Side-chain edits in a minibinder against a putative Bacillota transcriptional regulator

A binder at this site must cover nonpolar side chains on helices while also accommodating acidic groups and the exposed backbone of a loop. The target is a putative transcriptional regulator from Bacillota, or possibly one domain of it, and the binder is a 65-residue design with two helices. All structures, and the binding outcomes drawn from them, are computed rather than measured.

Target sequence: MTRHKRERFKQLRRAYGTQDKVGAAVGVTGTMIRYIENGNATPSGKLMLKLSFLFDTPVNELFPDVEMEAQSEAVLDALR

Starting binder sequence: SEERRRAIERVRREIRETARELERIAEQIEASSGGPEMERLLEEQHRLQERYKALVAEYRRLRAQ

A model of the two together, with the target as the first chain:
């Protein structure tokens, strides 16, 4: 369930350092990184981009649970 | 038909509005100190995400007609 949503994020976060270290790099607390990593919170679009840049990894790989909704052709057409 | 076009426009507006609400709630969660307020915000985020999914599904049905 939610424990498996963001496995790539967890791998990249562990390779980068602690949740506190990632939080400091993107301007949030380590506790917030823990919530995001565990799937308990979904970050703002701005924070998703910061994390994507930090990990040099596309948003759709970090947040596959969000990507299916945000990048569908229907959503892109609707928001145009 | 004209009714279908109006429904599509309405759902598009609702999708955009819900996306803005989702961005705002996410920013509130990021700024939160935790505790009961954060828990309430997380529940609201979940409800908005479910609404967003339902709206996208409705949009897809309307476009497929």
């Amino acid at each position: 369930m939610t424990r498996h949503k963001r496995e790539r994020f967890k791998q990249l976060r562990r390779a980068y350092g602690t949740q506190d270290k990632v939080g400091a790099a993107v301007g949030v607390t380590g506790t917030m990184i823990r919530y995001i990593e565990n799937g308990n919170a979904t970050p703002s679009g701005k924070l998703m981009l910061k994390l994507s840049f930090l990990f040099d990894t596309p948003v759709n790989e970090l947040f596959p649970d969000v990507e299916m909704e945000a990048q569908s052709e229907a959503v892109l057409d609707a928001l145009r | 038909s004209e009714e279908r076009r109006r429904a599509i426009e309405r759902v598009r507006r609702e999708i955009r509005e819900t996306a803005r609400e989702l961005e705002r709630i996410a920013e509130q969660i990021e700024a939160s100190s935790g505790g009961p307020e954060m828990e309430r915000l997380l529940e609201e985020q979940h409800r908005l995400q479910e609404r967003y999914k339902a709206l996208v599904a409705e949009y897809r049905r309307l476009r497929a007609q």

Each mutant is made from, and compared with, the best design so far. Edited residues always belong to the binder.

Arg12Glu + Ile29Met alters two first-helix residues: Arg12 hydrogen-bonds to the backbone of target Asp77, and Ile29 rests on target Met32. Introduce the pair and predicted binding hardly shifts, so it is not kept. Glu12 loses the hydrogen bond while Met29 also reaches target Ala41, changes that may cancel.

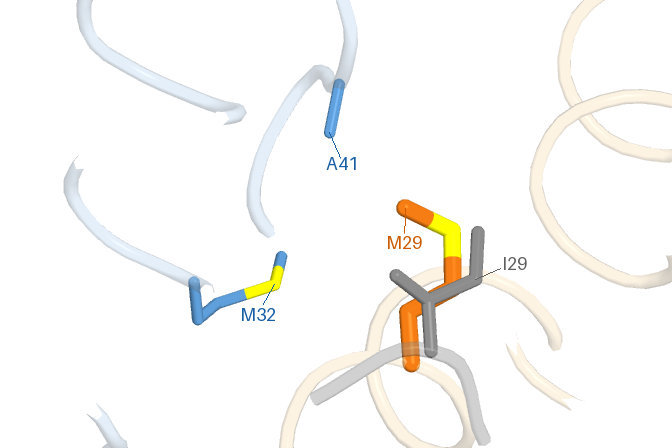
Ile29Met is shown with target Met32 and Ala41, with the old side chain gray, the new one orange and target residues blue. Each close-up shows one of several predicted models, with close polar atoms joined by dashes; only those that persist from model to model count as bonds in the text.

Glu23Tyr + Lys53Leu replaces a glutamate bonded to the backbone of target Gly45 and a lysine with no lasting contact. With these edits, predicted affinity falls sharply. No reliable binding geometry emerges, so blaming the lost glutamate is only an inference.

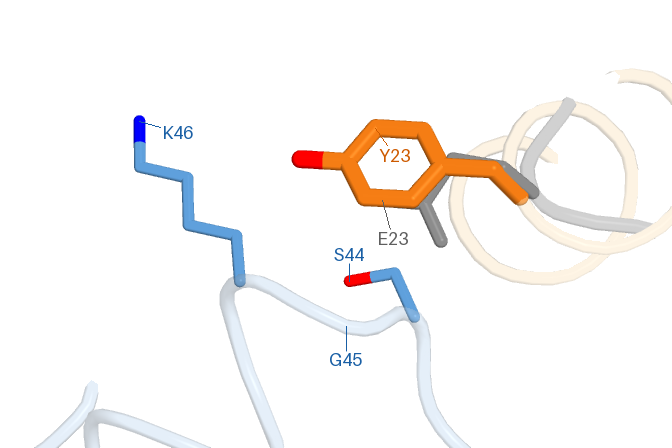
Glu23Tyr is shown with target Ser44, Gly45 and Lys46.

Ala26Glu + Leu42Pro changes residues lying against target Ser44 and Ala41, respectively. The pair leaves a far weaker predicted binder. The complex cannot be placed with confidence; proline may disrupt the second helix, and glutamate may crowd the target loop.

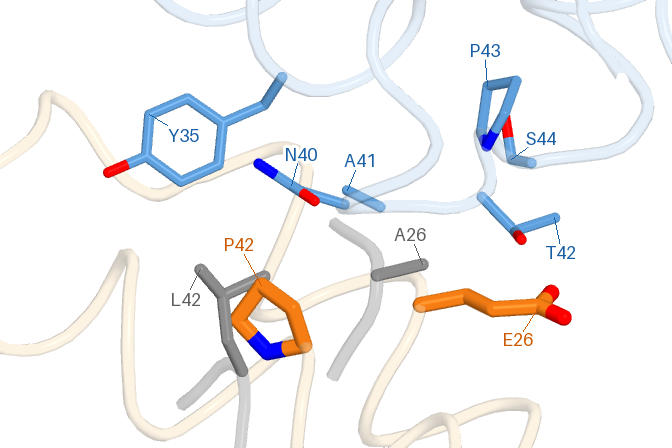
Leu42Pro and Ala26Glu are shown with target Tyr35 and Asn40 through Ser44.

Glu30Lys reverses the charge of a residue that hydrogen-bonds to both the backbone and side chain of target Ser44. This first-helix edit strongly disfavors modelled binding. The binder's position becomes uncertain, probably because lysine cannot accept hydrogen bonds as a carboxylate does.

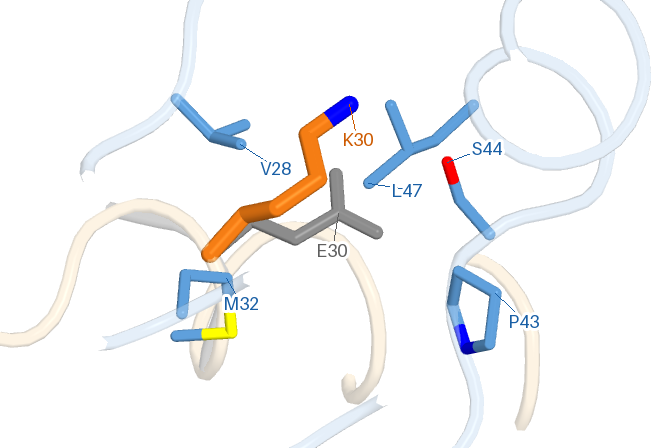
Glu30Lys is shown with target Val28, Met32, Ser44 and Leu47.

Arg16Val + Arg60Asp removes arginines that lean on target Leu79 and graze target Ser72, respectively. With both edits present, the binder's hold is expected to stay about level, and neither is kept. Val16 only brushes target Ala78 and Asp60 has no stable partner, suggesting that the original contacts contribute little.

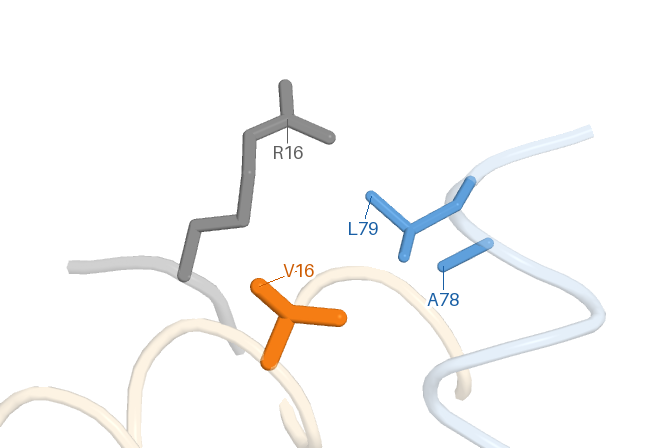
Arg16Val is shown with target Ala78 and Leu79.

Gln49Arg lengthens a second-helix residue that hydrogen-bonds to target Thr42. In the modelled complex, this mutant binds more favorably, and it is carried forward. Arg49 keeps that bond and adds a salt bridge and a backbone hydrogen bond to target Asp65, which plausibly outweigh the nearby positive charge of target Arg6.

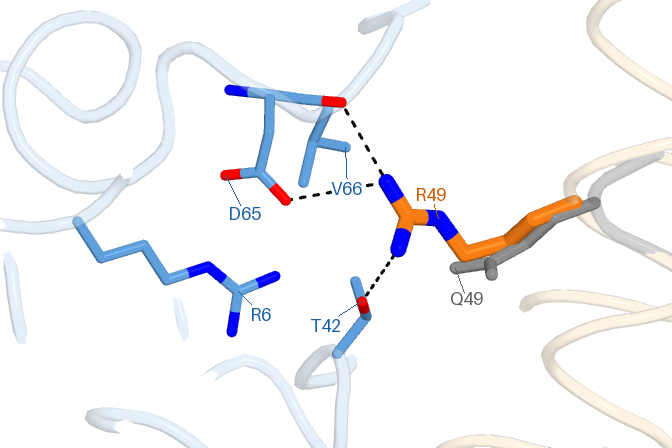
Gln49Arg is shown with target Arg6, Thr42, Asp65 and Val66.

Arg49Val + Tyr52Trp replaces that arginine and a tyrosine now resting on target Val75. Introduce them and the result is a decline in predicted binding. Val49 scarcely reaches target Thr42, and Trp52 meets target Gln71. The lost polar contacts are a likely cause, although tryptophan may contribute.

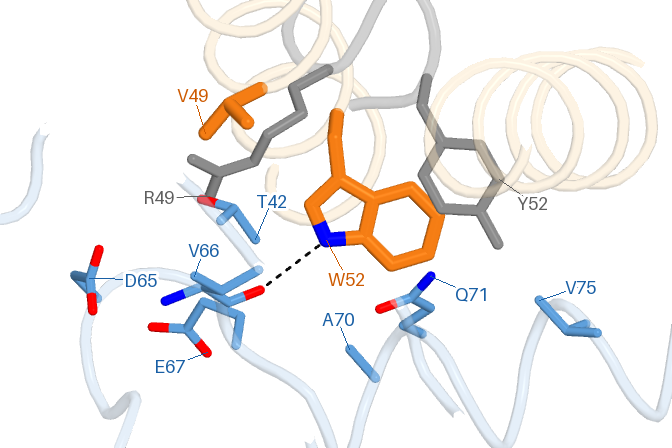
Tyr52Trp and Arg49Val are shown with target Thr42, Asp65, Gln71 and Val75.

Arg12Lys + Gln45Glu changes residues bonded to the target backbone at Asp77 and Thr42, respectively. In this case, computed affinity drops steeply. Both bonds disappear, and binder Arg49 trades its salt bridge to target Asp65 for one to target Glu69. Unlike glutamine, glutamate cannot donate a hydrogen bond, which may loosen the grip on the loop.

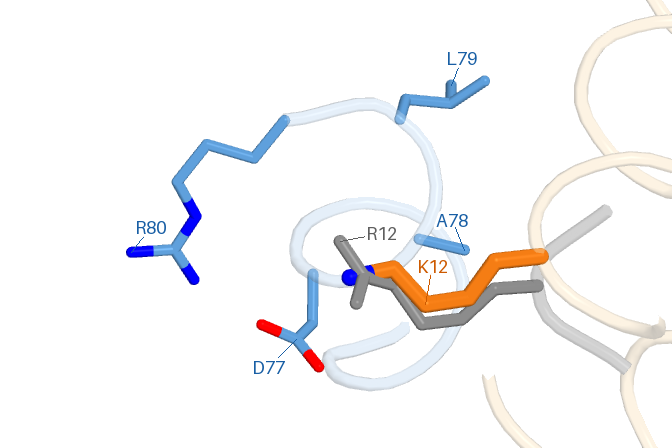
Arg12Lys is shown with target Asp77 through Arg80.

Ile29Met + Leu42Ala edits the isoleucine on target Met32 and a leucine contacting target Tyr35 and Ala41. Together they make a stronger predicted binder, and both are kept. Met29 takes over the contact with target Ala41, while Ala42 retains target Tyr35. Since Met29 brings no net gain alongside Arg12Glu, the benefit may come from pairing a longer side chain with a smaller neighbor.

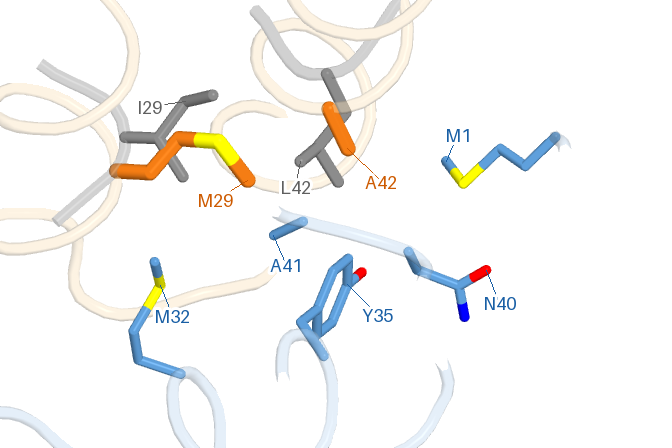
Leu42Ala and Ile29Met are shown with target Met32, Tyr35, Asn40 and Ala41.

Ala42Tyr enlarges the alanine facing target Tyr35. At this point in the interface, the edit heavily disfavors predicted binding. Tyr42 touches target Tyr35 and Asn40, so lost contacts do not explain the result; the ring may simply be too bulky.

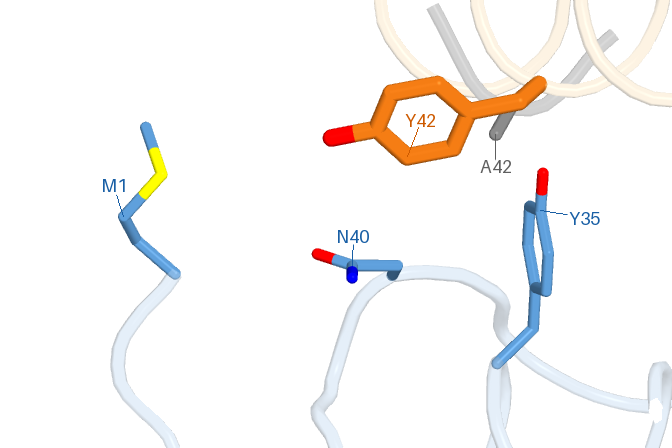
Ala42Tyr is shown with target Met1, Tyr35 and Asn40.

Leu22Gln + Tyr52Lys replaces a leucine without persistent target contact and a tyrosine now skimming target Glu69 and Val75. Provided both edits are present, the modelled hold tightens, and they are carried forward. Gln22 only grazes target Thr42, as Lys52 does target Glu69, while binder Arg12 gains a salt bridge to target Asp77. Better charge complementarity may help, but the direct contacts explain little.

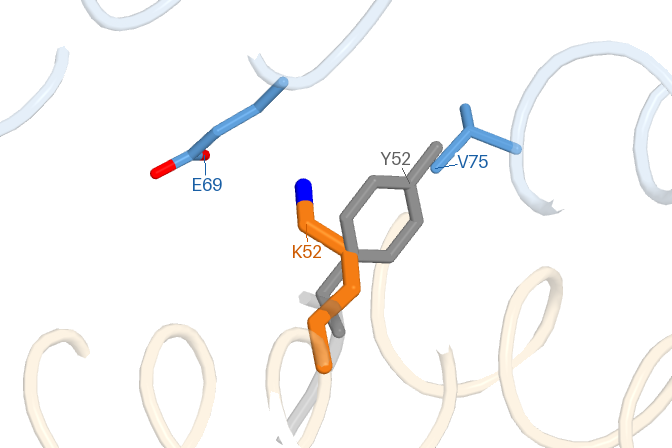
Tyr52Lys is shown with target Glu69 and Val75.

Arg16Met + Ala26Glu alters an arginine now bonded to the backbone of target Ala78 and an alanine against target Pro43 and Ser44. In the computed complex, this mutant binds far less favorably. The bond is lost, the binder shifts, and its Ile15 leaves the target. Glu26 may be too large beside the loop, though it is never tested alone.

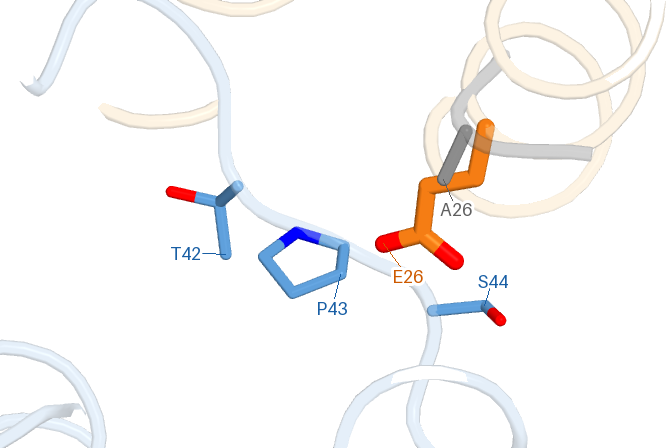
Ala26Glu is shown with target Thr42, Pro43 and Ser44.

Glu39Ala + Arg60Leu changes second-helix residues that brush target Tyr35 and Ser72, respectively. Making these edits brings no clear shift in predicted binding, and they are set aside. Ala39 and Leu60 only graze target Tyr35 and Val75, consistent with peripheral roles.

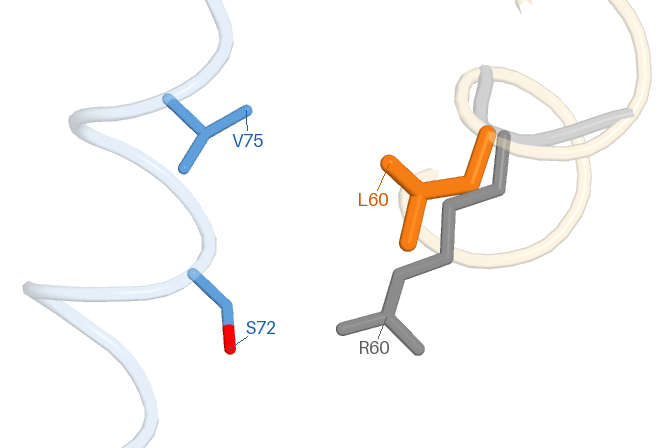
Arg60Leu is shown with target Ser72 and Val75.

Met38Leu + Arg49Tyr replaces a methionine covering target Thr31, Met32 and Tyr35 and the arginine now bridging target Asp65 and Glu69. Given this pair, affinity is predicted to stay about the same, and neither edit is kept. Leu38 covers the same patch, while Tyr49 lies against target His4. New packing may therefore compensate for the missing salt bridges.

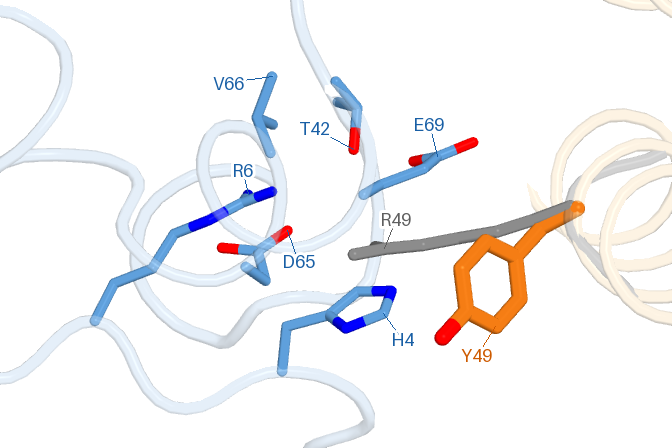
Arg49Tyr is shown with target His4, Thr42, Asp65 and Glu69.

Met29Tyr puts a ring where methionine contacts target Met32 and Ala41. It leaves the binder much weaker in the prediction. Tyr29 keeps both contacts and bonds to the backbone of target Thr42, but binder Arg12, Arg16 and Ala26 lose packing. The rigid ring may fit locally at the expense of the wider interface.

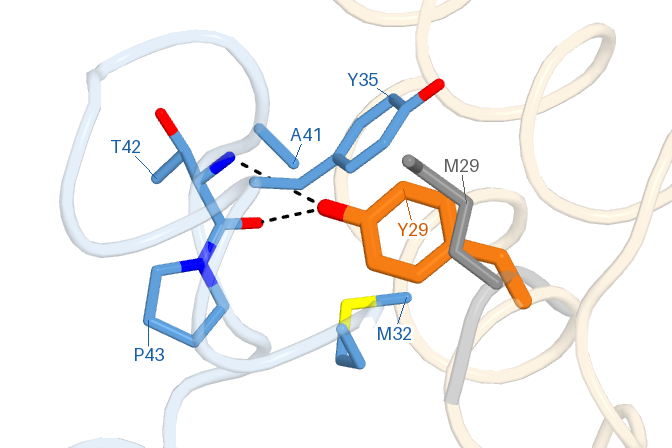
Met29Tyr is shown with target Met32, Ala41 and Thr42.

Met38Ala + Arg49Gln shortens the residues serving the target's Met32 patch and its acidic Asp65 and Glu69. These second-helix edits strongly disfavor computed binding. Ala38 retains only target Tyr35, and Gln49 hydrogen-bonds to target Glu69. Reduced nonpolar coverage and lost salt bridges probably both matter.

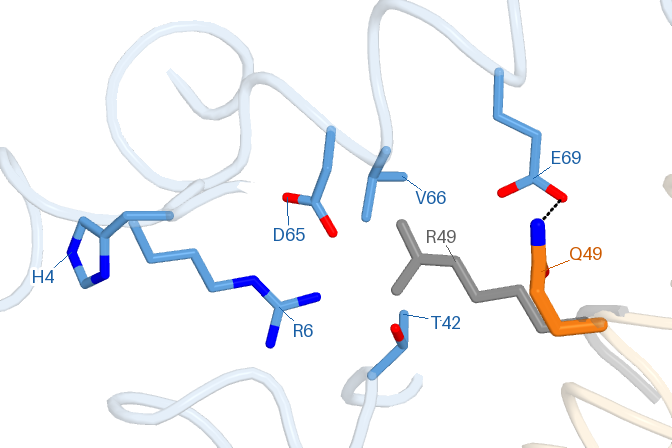
Arg49Gln is shown with target Thr42, Asp65 and Glu69.

Glu23Ala + Gln45Ile removes side chains bonded to the target backbone at Gly45 and Thr42, respectively. With both in place, the hold is expected to loosen greatly. Ala23 makes no lasting contact and Ile45 merely brushes target Asn40. Neither side chain can hydrogen-bond, which likely leaves the loop poorly anchored.

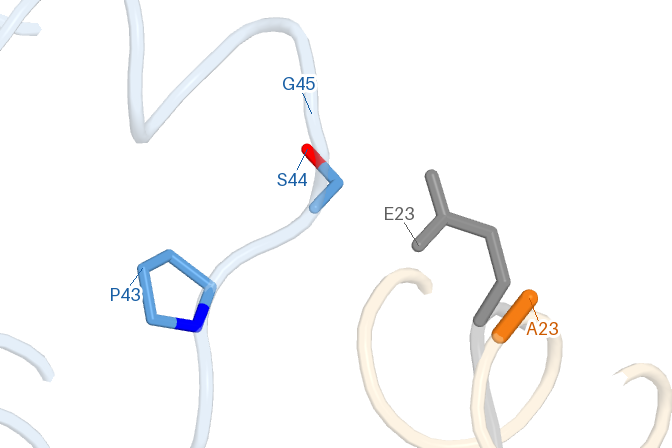
Glu23Ala is shown with target Pro43, Ser44 and Gly45.

Met38Tyr + Ala42Thr enlarges two residues that share target Tyr35. Modelled with the target, this mutant binds less favorably. Their packing persists and Tyr38 bonds to target Thr29, but binder Arg49 loses its bond to target Thr42. The added bulk may displace the second helix.

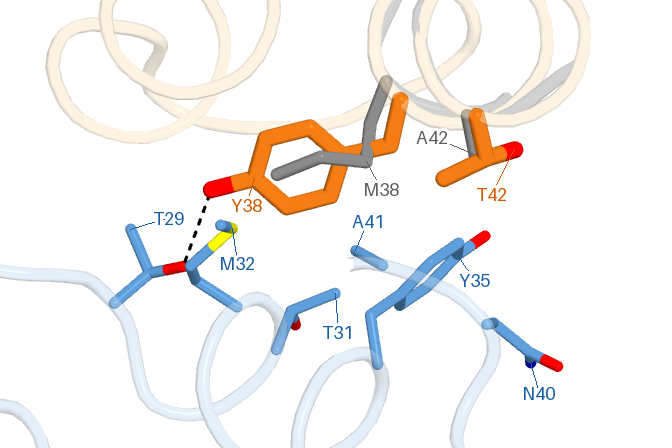
Met38Tyr and Ala42Thr are shown with target Thr29, Thr31, Met32 and Tyr35.

The best design overall carries Leu22Gln + Ile29Met + Leu42Ala + Gln49Arg + Tyr52Lys. It is predicted to bind far better than the starting design, with a confidently modelled interface.

Final binder sequence: SEERRRAIERVRREIRETAREQERIAEQMEASSGGPEMERLAEEQHRLRERKKALVAEYRRLRAQ

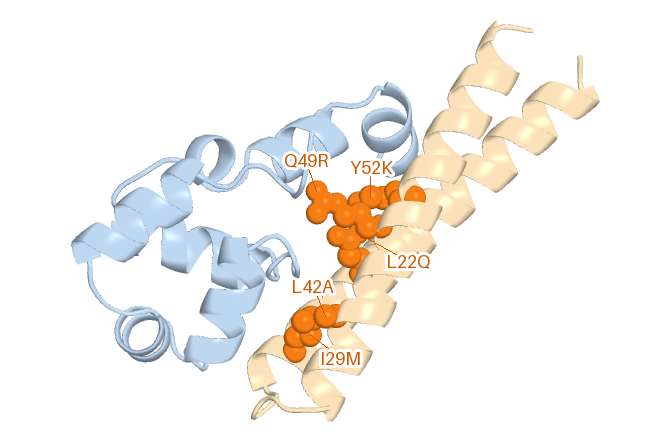
The final complex is shown with the target pale blue, the binder pale orange and side chains that differ from the start as orange spheres.

The predictions favor a binder that hydrogen-bonds to the target loop from Thr42 to Gly45 through its own Glu23, Glu30 and Gln45, with a small Ala26 alongside. Of these, only Glu30 is tested in isolation. Over target Met32, Tyr35 and Ala41, they favor a flexible Met29, methionine or leucine at binder position 38, and a small Ala42. Toward target Asp65, Glu69 and Asp77, they favor the binder's positive Arg49 and Arg12, although Tyr49 and Glu12 are each tolerated in one paired edit. Binder positions 39 and 60 appear permissive. The changes to avoid are tyrosine at binder position 29 or 42 and lysine at 30 and, on the less direct evidence of paired edits, proline in the second helix, glutamate at 26, alanine at 38 and loss of the hydrogen bonds to the loop.